Student: What is the target, and where does the binder sit?

Tutor: It is an RNA-binding S4 domain-containing protein from Bacteroidota. The site spans helices, strands and the C-terminal tail, mixing hydrophobic and charged side chains.

Student: The binder is a nanobody, and numbering runs sequentially along each chain, not by an antibody scheme.

Target: MAENVRVDKWLWAVRIYKTRSQATDACRKGHISIGDLPVKPSRIVHAGETVKVRKDQVVRSFKVVKLAEKRMSAKFVLDFLEDVTPPEEREIIEMQKNMRWITREKGTGRPTKKDRRDLDEFFDF

Starting binder: QLQLVESGGGLVQAGGSMRLSCAASRNFVFTISGWHRQAPGKQRELVAKIGGGRTDDADSVKGRFTISRDNTKNTVYLQMNSLKVEDTAVYYCAADVDFIDDLYWGQGTQVTVSS

Co-folded model of the target and the binder:
Amino acid sequence: MAENVRVDKWLWAVRIYKTRSQATDACRKGHISIGDLPVKPSRIVHAGETVKVRKDQVVRSFKVVKLAEKRMSAKFVLDFLEDVTPPEEREIIEMQKNMRWITREKGTGRPTKKDRRDLDEFFDF
Amino acid sequence: QLQLVESGGGLVQAGGSMRLSCAASRNFVFTISGWHRQAPGKQRELVAKIGGGRTDDADSVKGRFTISRDNTKNTVYLQMNSLKVEDTAVYYCAADVDFIDDLYWGQGTQVTVSS
Repeated sequence: MAENVRVDKWLWAVRIYKTRSQATDACRKGHISIGDLPVKPSRIVHAGETVKVRKDQVVRSFKVVKLAEKRMSAKFVLDFLEDVTPPEEREIIEMQKNMRWITREKGTGRPTKKDRRDLDEFFDF
Repeated sequence: QLQLVESGGGLVQAGGSMRLSCAASRNFVFTISGWHRQAPGKQRELVAKIGGGRTDDADSVKGRFTISRDNTKNTVYLQMNSLKVEDTAVYYCAADVDFIDDLYWGQGTQVTVSS
């Protein structure tokens, strides 16, 4: 069981950032906050705290449920956090996903071949 | 772990209506959700999807099935009207959860349409 986990390590462990360096850089750029204060990468995170993450022009809010020191597979992530993002930001996130839908159907610009294959497999008629 | 739980299936006469529900066990942000079905001997097919303020349905159910979502309950619905025997299948809900590169599935609910 993890005792002291840095916020940058936790963000990477729960797959919010792909690499440890990206999580560290996000903290240094002021994109990560707890209690409305930007935090250093070394800030120790505790269960029950809410971590705000500015990424892709939206601010996501995650309540820490469990601490983790190692990067986990995607299927376990929701056991370690709760998404408490406010409704206004949820609408923006959903709109961004809808724009991918519209762009794909109209043939303007393409995602990568792999991205299109994954989407077509499950959510295309 | 996140669980998607379907309910509302069962036996219905042709021409009837039925509403399926898919409830998530935890609060999170849905991006795209959908209903699939698999009839005996056939491949699983998408019948309706919802996300980003849009809905769509397959040609085979066009105008008869309506997908909707209640974000306060983390629940996705499928309203099925004018049911036909060929709508008989196991119905599965699926959801793409924000920032996670993985698709979540329910365990399925049987819908049987009798003549």

What kind of evidence do we have?

Tutor: The complexes are computer models, and every outcome is predicted from them rather than measured. Each candidate is compared with the parent sequence, the best design so far.

Student: How does Ile32Leu + Asp57Tyr do?

Tutor: It ranks about the same, so the parent stays. In CDR1, Leu32 keeps the contact with target Phe123 and adds Trp101, while binder Gly52 loses its backbone hydrogen bond. Either residue at CDR2 position 57 only grazes target Phe125.

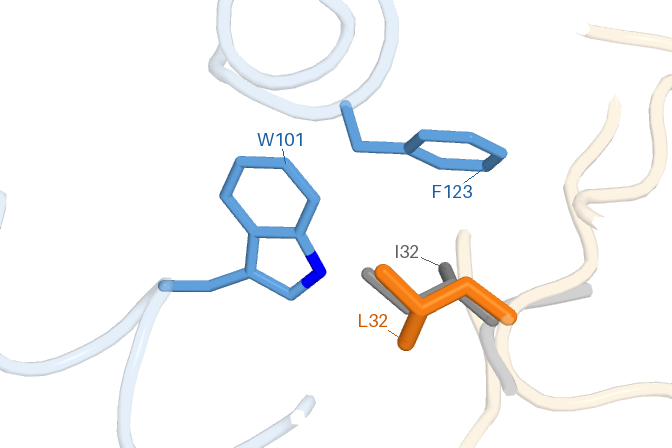
Ile32Leu beside target Trp101 and Phe123, with the old side chain gray, the new one orange and target residues blue. Each close-up shows one of several predicted models, with close polar atoms joined by dashes; only those that persist from model to model count as bonds in the text.

Student: And Lys49Trp + Gly51Met + Ala58Ile, all in CDR2?

Tutor: Computed binding is essentially unchanged. Trp49 gives up lysine's hydrogen bond to the target Phe123 backbone, Ile58 makes no lasting contact, and Met51 settles against target Asn98. The binder shifts, and the contacts don't explain why the losses cost so little.

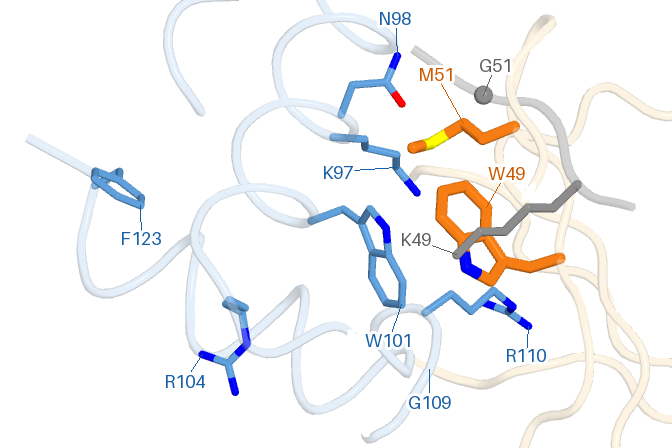
Lys49Trp + Gly51Met near target Asn98, Trp101 and Phe123.

Student: What about Gly51Ile + Asp57Tyr + Phe99Ser?

Tutor: It ranks worse, and the binder cannot be placed reliably. In the parent's CDR3, Phe99 lies against target Ile16, Phe62, Val77 and Leu81. Small, polar serine probably suits that hydrophobic pocket poorly, though the other mutations may contribute.

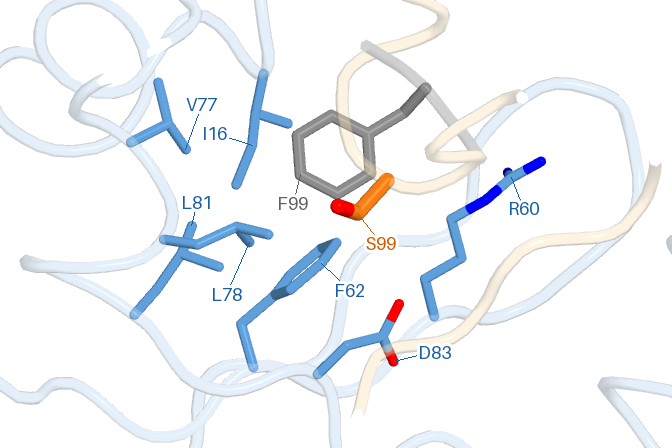
Phe99Ser with target Ile16, Phe62, Val77 and Leu81.

Student: What happens with Val29Thr + Arg54Asp?

Tutor: Predicted binding holds level. In CDR1, Thr29 stays against target Arg90 and adds a hydrogen bond to Asp83. In CDR2, Asp54 loses arginine's packing and its salt bridge to target Glu105. Gain and loss may cancel.

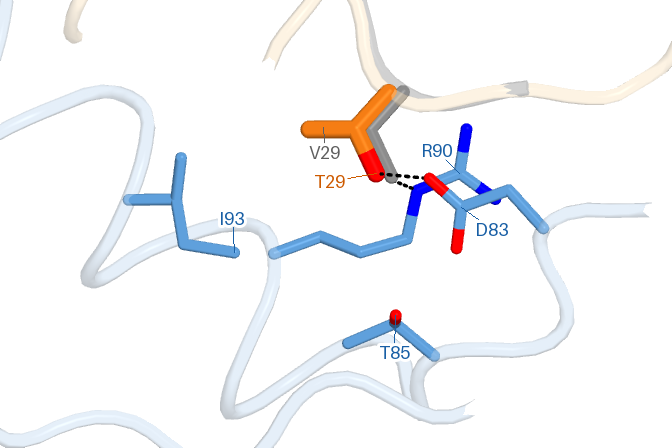
Val29Thr beside target Asp83 and Arg90.

Student: And Ile32Val + Gly52Ala?

Tutor: The ranking hardly moves, so the start remains the parent sequence. Val32 still reaches target Phe123. Ala52 rests on target Glu94 and Asn98, replacing glycine's backbone hydrogen bond to the latter.

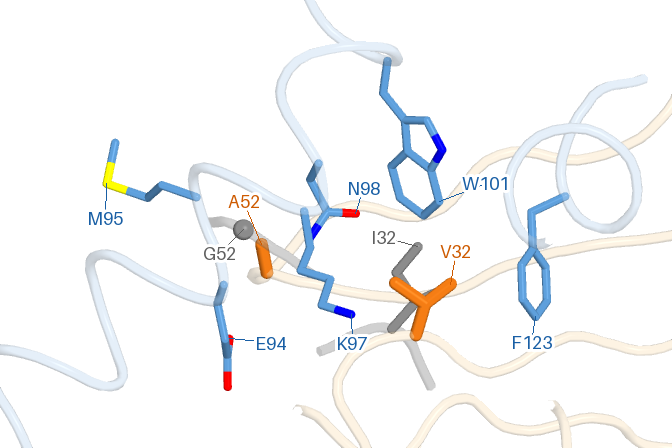
Ile32Val + Gly52Ala with target Glu94, Asn98 and Phe123.

Student: How does Ile32Met + Asp96Trp fare?

Tutor: Computed binding goes up sharply, and this becomes the parent sequence. In CDR3, Asp96 hardly met the target, whereas Trp96 lies against target Arg117, Asp118 and Leu119. Met32 adds target Trp101 and Leu119 to its Phe123 contact. Together they probably bury more nonpolar surface, though this candidate cannot divide the credit.

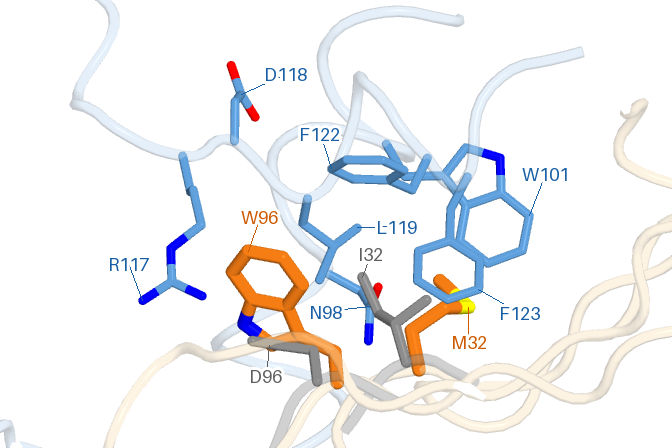
Ile32Met + Asp96Trp among target Trp101, Arg117, Asp118, Leu119 and Phe123.

Student: What about Asp98Gly + Ile100Glu + Asp102Asn in CDR3?

Tutor: Predicted binding is far weaker, with no trustworthy placement. In the parent, the two aspartates pair with target Arg60 and Arg117, and Ile100 covers target Val77 and Leu78. Removing salt bridges while bringing charge to a greasy patch plausibly unseats the loop.

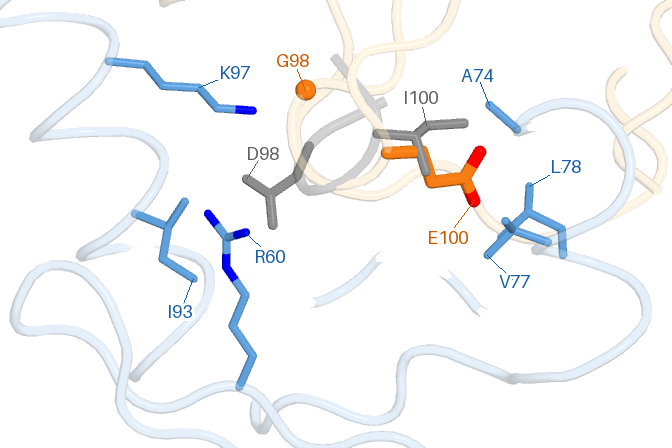
Asp98Gly + Ile100Glu near target Arg60, Val77 and Leu78.

Student: And Phe28Glu + Phe30Lys in CDR1?

Tutor: That ranks far worse. Glu28 still meets target Leu78, but loses the Asp83 contact and the backbone hydrogen bond to Arg90 as the binder moves. Phe30 was scarcely in contact and Lys30 finds no regular partner, so I suspect the lost ring at 28 matters more.

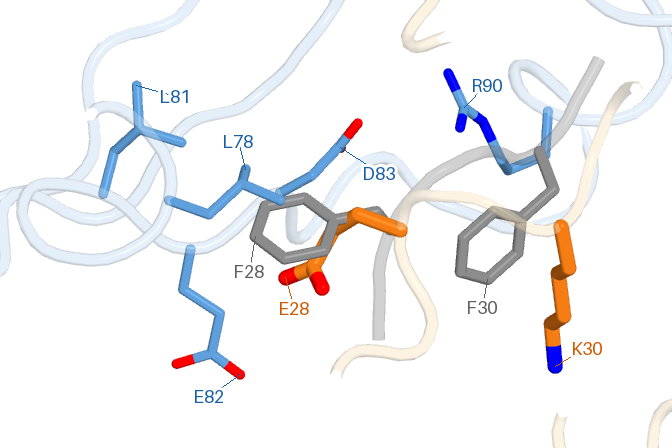
Phe28Glu + Phe30Lys with target Leu78, Asp83 and Arg90.

Student: What does Arg54Gly + Leu103Tyr do?

Tutor: Computed binding goes down steeply. Gly54 has no side chain to lay across target Trp101 and Ile102. In CDR3, Tyr103 meets target Asp118 instead of Phe122 and Phe123, rings that seem well matched to leucine. Hydrogen bonds from CDR1 also disappear, and either mutation could be responsible.

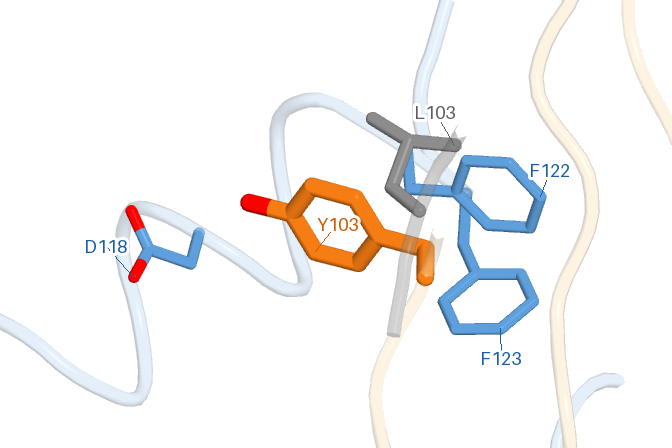
Leu103Tyr beside target Asp118, Phe122 and Phe123.

Student: How about Asp56Pro + Phe99Arg?

Tutor: It ranks far worse, and the modelled arrangement is uncertain. Arginine would bring a charge into the hydrophobic pocket that Phe99 occupies. Proline may also distort CDR2, where Asp56 rests on target Phe125.

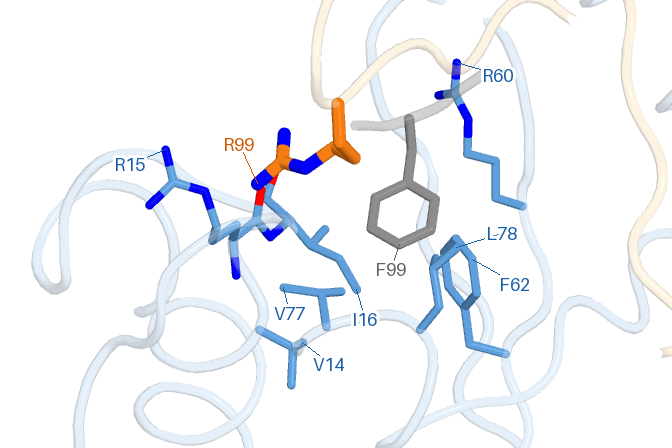
Phe99Arg laid onto the parent's pose, near target Ile16, Phe62 and Val77.

Student: And Phe28Arg + Asp56Trp?

Tutor: Predicted binding is much weaker. Arg28 leaves target Leu78 and sits by Arg90, where like charges probably repel. The binder shifts and neighbouring CDR1 contacts go. Trp56 keeps the contact with target Phe125, making position 28 the likelier cause.

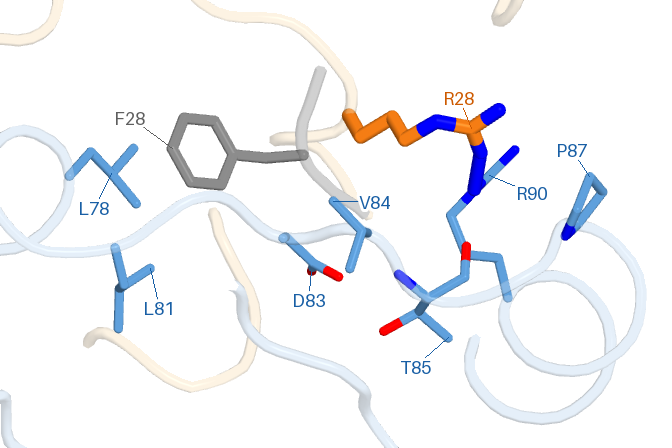
Phe28Arg with target Leu78, Asp83 and Arg90.

Student: What comes of Met32Ile + Phe99Val?

Tutor: It ranks better and becomes the parent sequence. Ile32 keeps methionine's partners, so methionine is evidently dispensable. Val99 holds target Phe62 and Leu81 but no longer reaches Ile16 or Val77, while binder Trp96 gains target Lys97. The pocket apparently accepts a smaller hydrophobic residue, although the contacts don't clearly explain the gain.

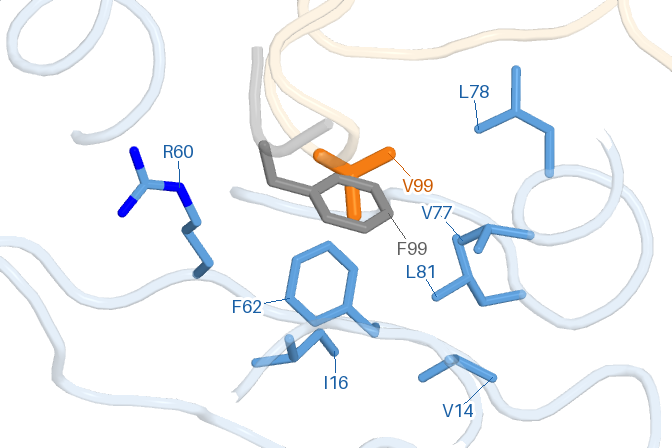
Phe99Val among target Ile16, Phe62, Val77 and Leu81.

Student: And Phe30Ile + Gly52Ala + Trp96Leu?

Tutor: Predicted binding is stronger, and all three carry forward. Ala52 keeps a backbone hydrogen bond to target Glu94 and adds packing against Glu94, Met95 and Asn98. Leu96 retains only target Leu119, and position 30 stays marginal. Alanine's methyl may help, but it brought no gain alongside Ile32Val, so the credit is unsettled.

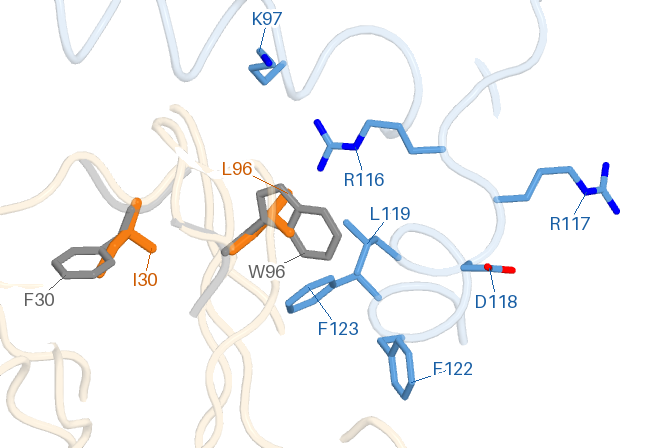
Phe30Ile + Trp96Leu, with target Lys97, Asp118, Leu119 and Phe123.

Student: How does Ile50Arg + Leu96Lys + Val99Leu compare?

Tutor: Computed binding goes down a long way. CDR2's Arg50 and CDR3's Lys96 form salt bridges with target Glu94 and Asp120, but position 96 leaves target Leu119, and binder Phe28 comes off target Leu78. Leu99 keeps valine's partners. The new charge pairs probably cannot repay the lost hydrophobic packing.

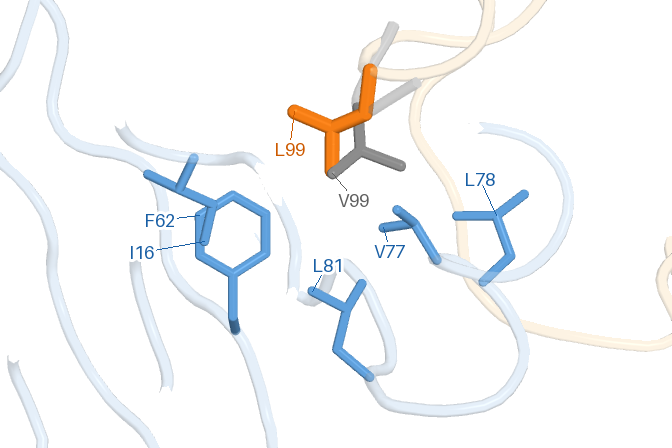
Val99Leu beside target Phe62 and Leu81.

Student: What about Arg26Tyr + Asp98Ser?

Tutor: This candidate ranks far worse. CDR1's Arg26 paired with target Glu82 and bonded to the backbone of Leu78 and Leu81; tyrosine instead leans on Leu78 and bonds to Asp79. Ser98 trades salt bridges with target Arg60 and Lys97 for a backbone hydrogen bond to Arg60. Neutral replacements seem inadequate at one or both positions.

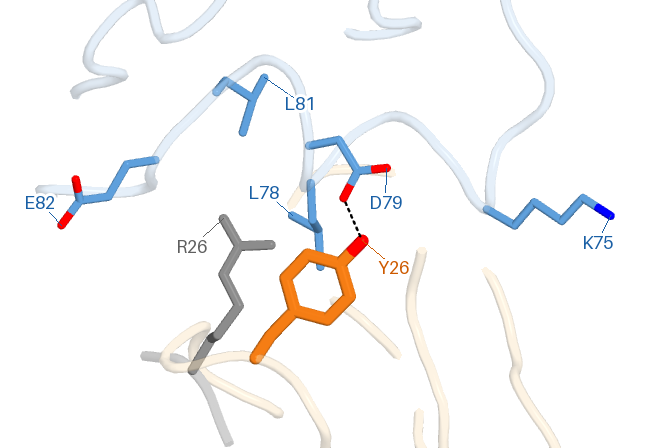
Arg26Tyr near target Leu78, Asp79, Leu81 and Glu82.

Student: And Asn27Trp + Ile100Arg?

Tutor: Predicted binding is far weaker. In CDR1, Trp27 lies against target Asp83 and Arg90 but loses asparagine's hydrogen bonds to Arg90. Arg100 has no stable contact, where isoleucine covered target Ala74, Val77 and Leu78. Both losses may count.

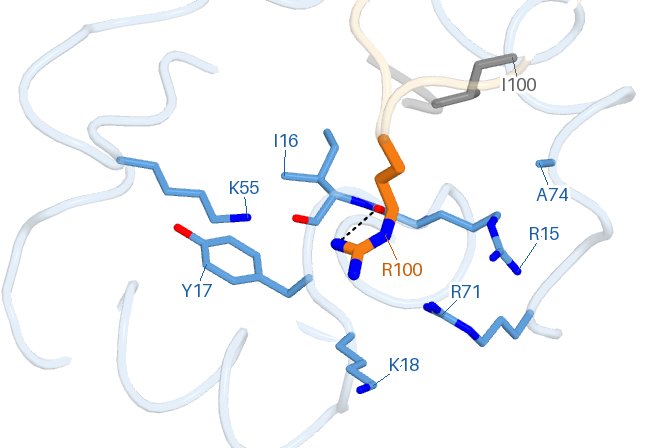
Ile100Arg with target Ile16, Lys18, Arg71 and Ala74.

Student: Which design is best overall?

Tutor: The one carrying Phe30Ile + Gly52Ala + Asp96Leu + Phe99Val relative to the start. It ranks far better than the starting binder, and its interface is predicted with confidence.

Final binder: QLQLVESGGGLVQAGGSMRLSCAASRNFVITISGWHRQAPGKQRELVAKIGAGRTDDADSVKGRFTISRDNTKNTVYLQMNSLKVEDTAVYYCAALVDVIDDLYWGQGTQVTVSS

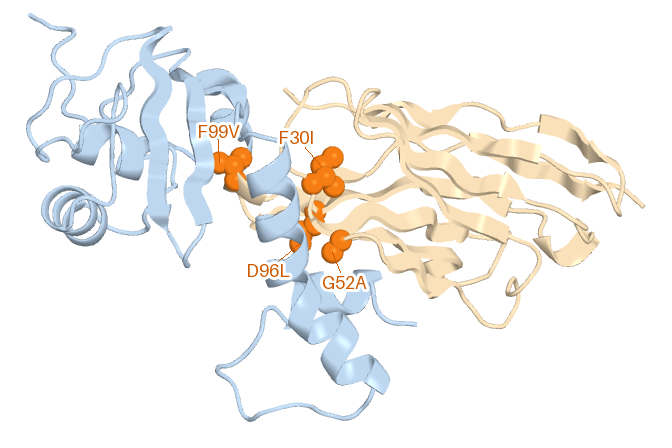
The whole final complex, with the target pale blue, the binder pale orange and side chains that differ from the start as orange spheres.

Student: So what does this target want from a binder?

Tutor: The predictions favor hydrophobic side chains along CDR3: leucine or tryptophan at 96 against target Leu119, valine or phenylalanine at 99 against target Phe62 and Leu81, Ile100 on target Val77 and Leu78, and Leu103 on target Phe122 and Phe123. In CDR1, they favor Phe28 over target Leu78 and a nonpolar residue at 32 beside target Phe123. Binder Leu46 and Lys49 meet the target's tail, though Lys49 appears replaceable, and a small Ala52 fits against the helix around target Glu94.

The favored polar contacts are binder Arg26 with target Glu82, binder Asn27 with target Arg90, and binder Asp98 with target Arg60 and Lys97. The predictions argue against removing those, against charge at binder positions 28, 96, 99 or 100, and against serine at 99. Because the mutations come in groups, each preference is an inference, but a new salt bridge looks like a poor trade for established hydrophobic packing.